Researcher: An exposed strand edge offers backbone groups that need hydrogen-bond partners, flanked by both greasy and polar side chains. How can a 94-residue minibinder satisfy that mixture on the bacterial RNA-binding protein Hfq?

Target sequence: MGKAINLQDMFLNQVRKEGIGVTIYLMNSVQLRGLVRGFDAFTVLLDTPGKPTQLVYKHAVASIVPSRPIGGGRGHDEHPEEHQTEE

Starting binder: SSAEERYRRIVRAFARRVARALRALAERGRLRFKGAEVEVEDAGDGRLYITIAIHFELDGRPLTVLSLLSLPADRREEAERIAEAIREYLRRLQ

Structure prediction before any mutation:
């Protein structure tokens, strides 16, 4: 297990820290919406108002889309949305 | 047969991942198994999906573990066997 920077993990940490909601698209096209509460090497915890907390395995995920641009609290001008699932 | 041995390895790998997740959750609080659903679905994209939802309570709050496995659409019998093996494993969580 290397200590290399993982872009997906950087993204997940950013949306968790900023409280930005996400839509998780599963490989079978099911959509899950909520707040990221945590994650590890294999899973993502997703909290959806009015629903049970969902622990989603990363290998079931096709993509993760933030509900608003990342870095809204950083004062950035418009930047490319480099939301990438890189494996 | 080697095909059945491969499918048994898939189910064992799934079981290990679930056990790891359950161990981590149990360290956070009191975990109580509430049920599970395992279904084989044809998504119309050339693949079958084994959808797995495992329902728990963690310190009285509901939590659902979601996972997917996939197979080519022409492997329905294999997908059903894997799904049943997963159901059997999940029954043992009672």
């Amino acid at each position: 297990m290397g200590k290399a920077i993982n872009l997906q993990d950087m993204f997940l940490n950013q949306v968790r820290k900023e409280g930005i909601g996400v839509t998780i698209y599963l490989m079978n096209s099911v959509q899950l919406r909520g707040l990221v509460r945590g994650f590890d090497a294999f899973t993502v915890l997703l909290d959806t108002p009015g629903k049970p907390t969902q622990l989603v395995y990363k290998h079931a995920v096709a993509s993760i889309v933030p509900s608003r641009p990342i870095g809204g609290g950083r004062g950035h001008d418009e930047h490319p949305e480099e939301h990438q699932t890189e494996e | 047969s080697s095909a059945e041995e491969r499918y048994r390895r898939i189910v064992r790998a799934f079981a290990r991942r679930v056990a790891r997740a359950l161990r981590a959750l149990a360290e956070r609080g009191r975990l109580r198994f509430k049920g599970a659903e395992v279904e084989v679905e044809d998504a119309g994209d050339g693949r079958l999906y084994i959808t797995i939802a495992i329902h728990f309570e963690l310190d009285g709050r509901p939590l659902t573990v979601l996972s997917l496995l996939s197979l080519p659409a022409d492997r329905r019998e294999e997908a059903e066997r894997i799904a049943e093996a997963i159901r059997e494993y999940l029954r043992r969580l009672q």

Modeller: The binder's third strand pairs with target T53, L55 and Y57, with its first helix alongside. All structures and outcomes here come from computation rather than experiment. Each candidate is compared with the working design, the best so far.

Researcher: Binder S67, on the third strand, rests against target Y57. What does S67G do?

Modeller: It underperforms in silico, and no reliable binding arrangement emerges. Glycine may make the pairing strand too flexible.

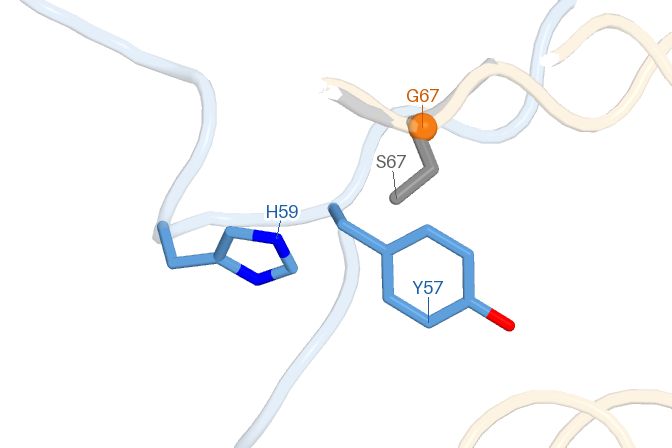
S67G beside target Y57 and H59, with the old side chain gray, the new orange and target residues blue. These views use one predicted model apiece and draw its polar contacts as dashes; only those that persist from model to model count as bonds in the text.

Researcher: In the first helix, binder L25 touches target L55. How about L25I?

Modeller: The candidate comes out level, so leucine stays. Isoleucine only grazes target L55, suggesting that close packing here matters little.

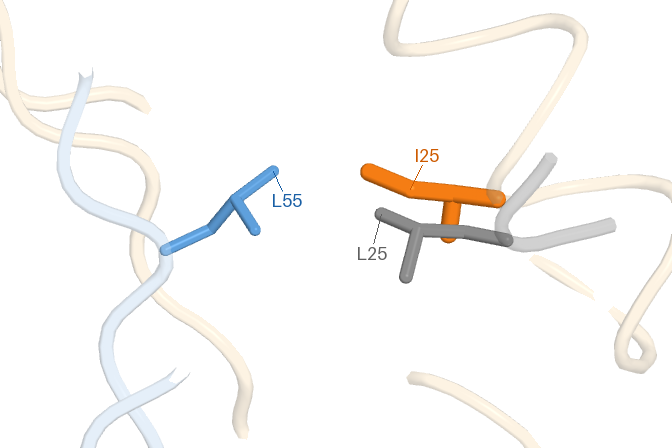
L25I beside target L55.

Researcher: Binder P62, on the third strand, meets target P52 and shares a backbone hydrogen bond with target T53. And P62W?

Modeller: That swap underperforms in silico, leaving the binder's placement uncertain. Tryptophan may be too bulky to replace the compact proline ring.

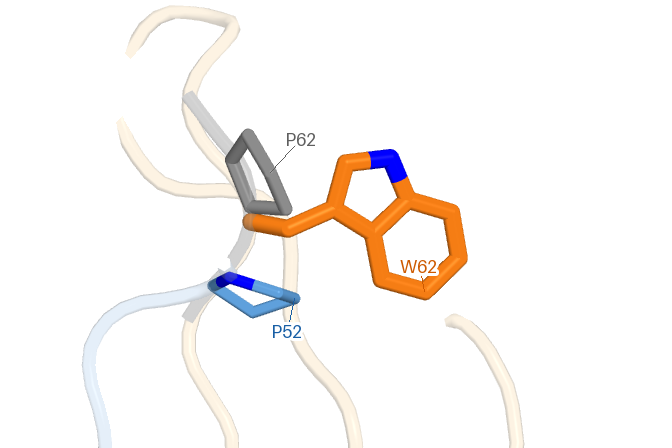
P62W beside target P52.

Researcher: Further along, binder V65 lies against target L55 and Y57. What comes of V65I?

Modeller: It ties, and valine remains. Isoleucine keeps both contacts, so its extra carbon apparently fits without adding much.

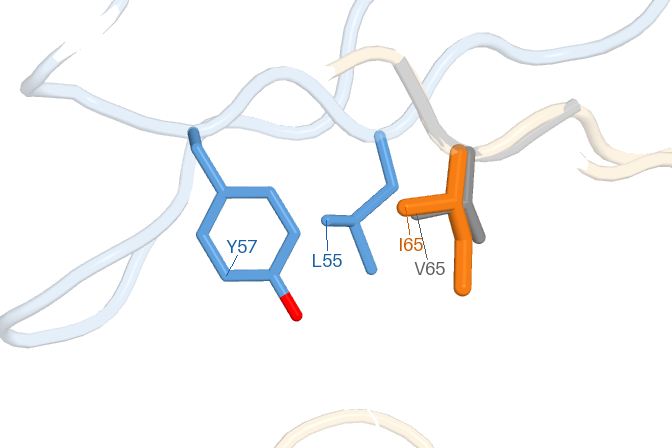
V65I with target L55 and Y57.

Researcher: Binder L66 contacts target L32 and Q54 while its backbone pairs with target L55 and Y57. What about L66W?

Modeller: In silico it underperforms the working design, with no dependable model of the complex. The large indole may crowd the target and disrupt strand pairing.

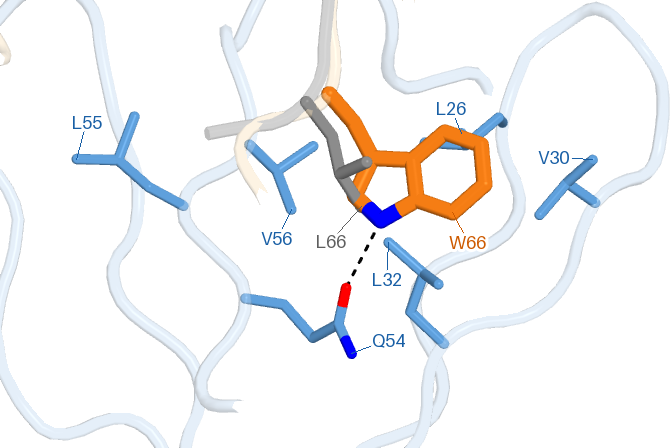
L66W among target L26, V30, L32, Q54, L55 and V56.

Researcher: Back at binder S67, against target Y57, how does S67M fare?

Modeller: About the same, so serine stays. Methionine also leans on target Y57. Taken with glycine, this suggests that having a side chain matters more than its size.

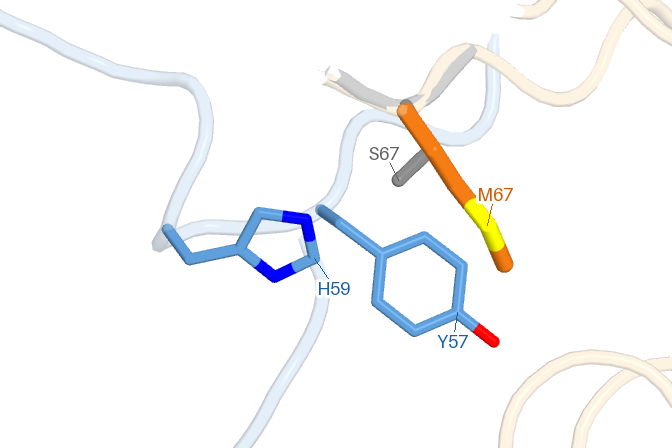
S67M with target Y57 and H59.

Researcher: Binder E41, on the first strand, just brushes target N28. What follows from E41R?

Modeller: The charge reversal underperforms in silico. The complex cannot be modelled with confidence, so no new contacts explain why.

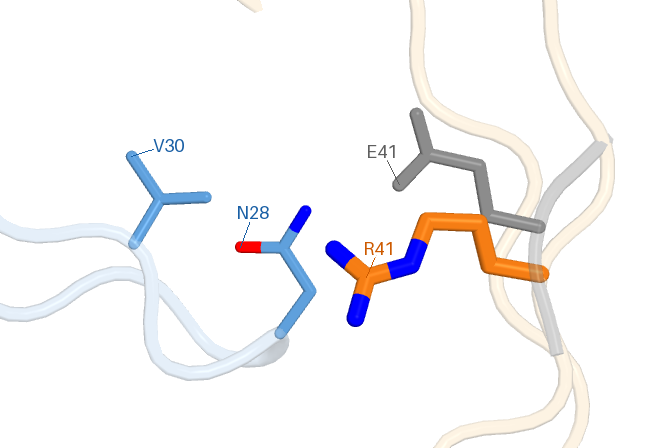
E41R near target N28 and V30.

Researcher: Binder T64, on the third strand, pairs through its backbone with target T53 and L55. What does T64Q change?

Modeller: It outperforms the working design in silico by a wide margin and is carried forward. Glutamine keeps the pairing, touches target P52 and hydrogen-bonds to target Q54. Its longer side chain probably reaches a polar partner that threonine cannot.

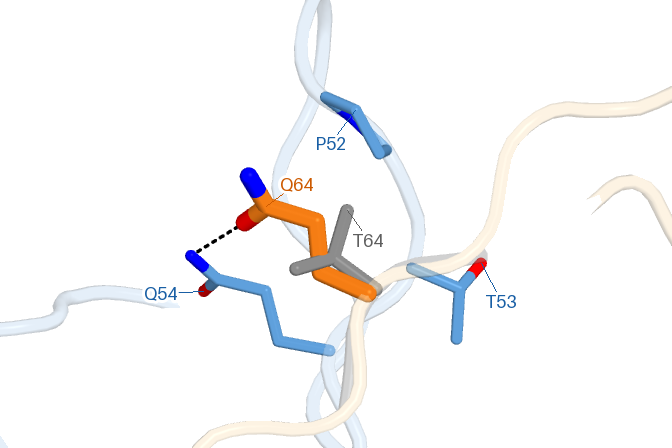
T64Q with target P52, T53 and Q54.

Researcher: Binder A43 sits in a loop without lasting target contact. And A43L?

Modeller: The result is unchanged, so alanine stays. Leucine reaches target N28, but a hydrocarbon against a polar amide probably offers little.

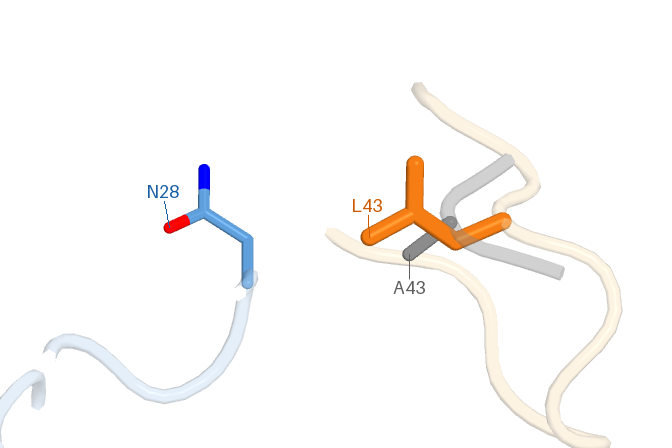
A43L near target N28.

Researcher: On the second strand, binder T51 skims target N28. How does T51D do?

Modeller: This candidate underperforms in silico, although aspartate hydrogen-bonds to target N28. The bond may not repay the cost of stripping water from a charge or losing a good strand former.

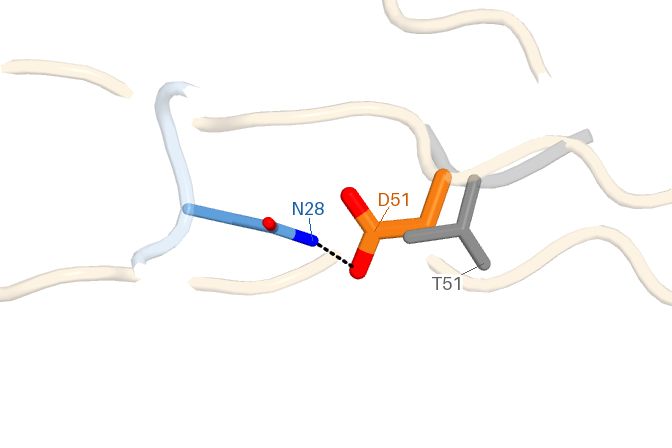
T51D beside target N28.

Researcher: Binder L63, on the pairing strand, rests on target T53. What about L63V?

Modeller: It underperforms in silico. Valine still meets target T53, but binder Y49 loses its hydrogen bond to the backbone of target M27. The shorter side chain may shift how the binder sits.

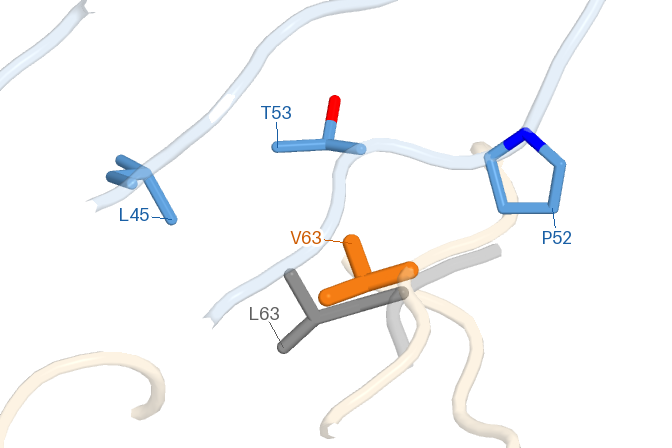
L63V with target L45, P52 and T53.

Researcher: Binder A21, in the first helix, scarcely reaches target L55 and Y57. What happens with A21T?

Modeller: It far outperforms the working design in silico and joins T64Q. Threonine nestles against target L55 and hydrogen-bonds to target Y57. Its methyl and hydroxyl seem well matched to a greasy side chain beside a polar partner.

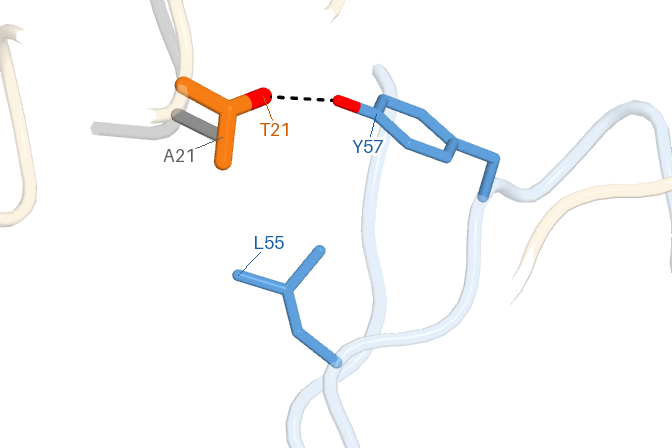
A21T with target L55 and Y57.

Researcher: One helical turn on, binder A24 has no consistent target partner. And A24R?

Modeller: It draws level and is not kept. Arginine forms a salt bridge with target D40, but competition from water may cancel the benefit.

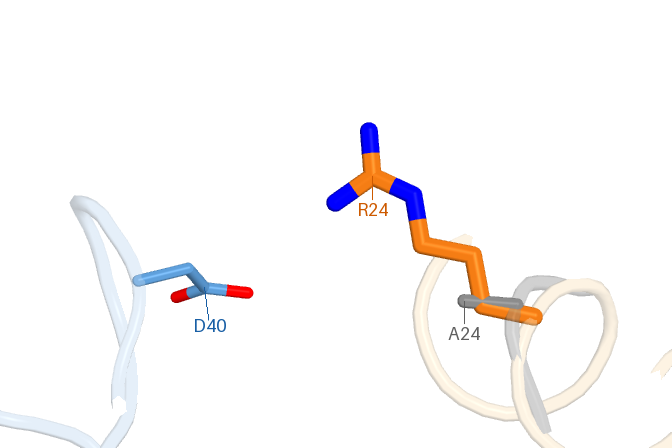
A24R near target D40.

Researcher: Binder L68, on the third strand, contacts target M27, N28 and A60. How does L68V compare?

Modeller: They are about equal, so leucine remains. Valine keeps those contacts and adds target L26, suggesting that either aliphatic side chain suits this patch.

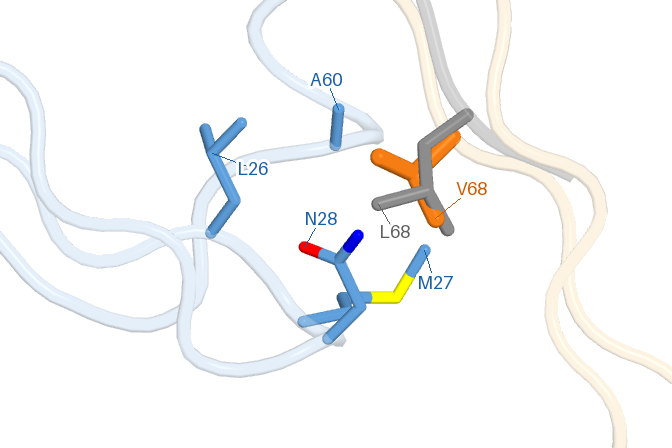
L68V among target L26, M27, N28 and A60.

Researcher: In the first helix, binder V18 lightly touches target Y57. What does V18F do?

Modeller: It makes no clear difference, and valine stays. Phenylalanine still only grazes target Y57, while the backbone hydrogen bond linking binder R17 to that tyrosine disappears, apparently at little cost.

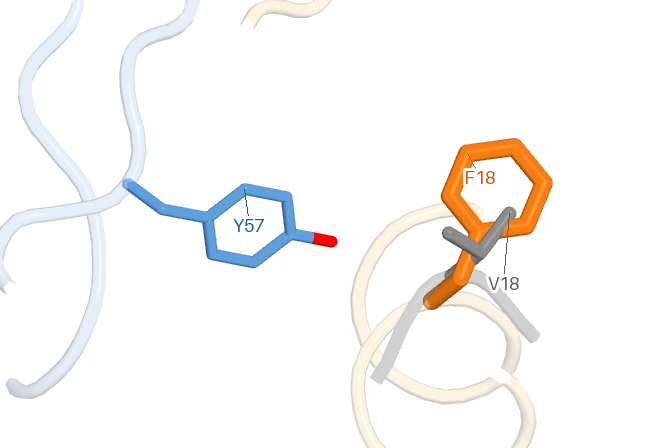
V18F beside target Y57.

Researcher: Returning to binder L68, against target M27, N28 and A60, what about L68H?

Modeller: It underperforms heavily in silico. Histidine keeps target M27 and A60 but loses target N28, which also loses a hydrogen bond from binder E41. Binder R61 now lies near target R37, another positive charge. The polar ring may fit poorly and displace the binder.

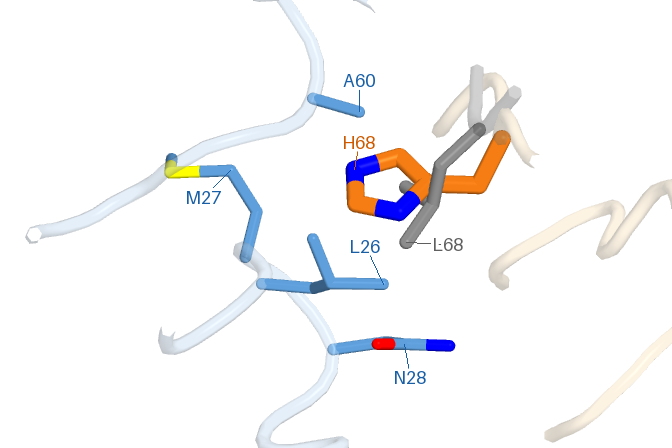
L68H among target L26, M27, N28 and A60.

Researcher: Binder T51 still skims target N28. How does T51D fare with A21T present?

Modeller: Here it ties and is not adopted. Aspartate again hydrogen-bonds to target N28, so that contact does not explain the different outcome. In neither setting does it bring a gain.

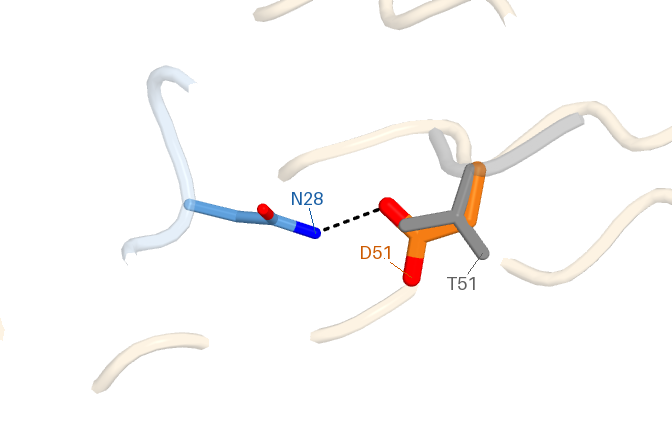
T51D next to target N28.

Researcher: Which design is best overall?

Modeller: The one carrying T64Q+A21T, which far outperforms the start in silico and has a confidently predicted interface.

Its sequence is: SSAEERYRRIVRAFARRVARTLRALAERGRLRFKGAEVEVEDAGDGRLYITIAIHFELDGRPLQVLSLLSLPADRREEAERIAEAIREYLRRLQ

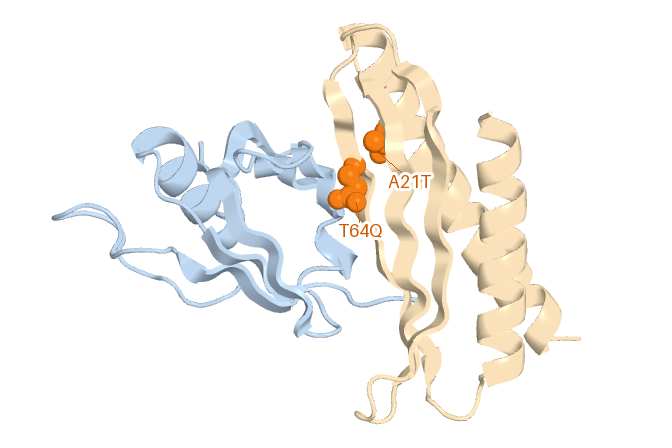
The final complex, with the target pale blue, the binder pale orange and the side chains changed by T64Q+A21T as orange spheres.

Researcher: What does this target want from a binder?

Modeller: The predictions favor a strand whose backbone, at binder positions 62, 64 and 66, pairs with target T53, L55 and Y57. Along it they favor proline at 62, leucines at 63 and 66, an aliphatic side chain at 65 and 68, and glutamine at 64 to reach target Q54. From the helix they favor threonine at 21, serving both target L55 and Y57, which binder L25 and R17 also cover. Binder Y49 and E41 add hydrogen bonds to the target loop at M27 and N28.

In the binder, they argue against tryptophan at 62 or 66, glycine at 67, valine at 63, arginine at 41 and especially histidine at 68. Extra contacts from positions 24, 43 and 51 bring no predicted gain. The gains come from neutral polar side chains that hydrogen-bond to side chains on the target strand the binder already pairs with.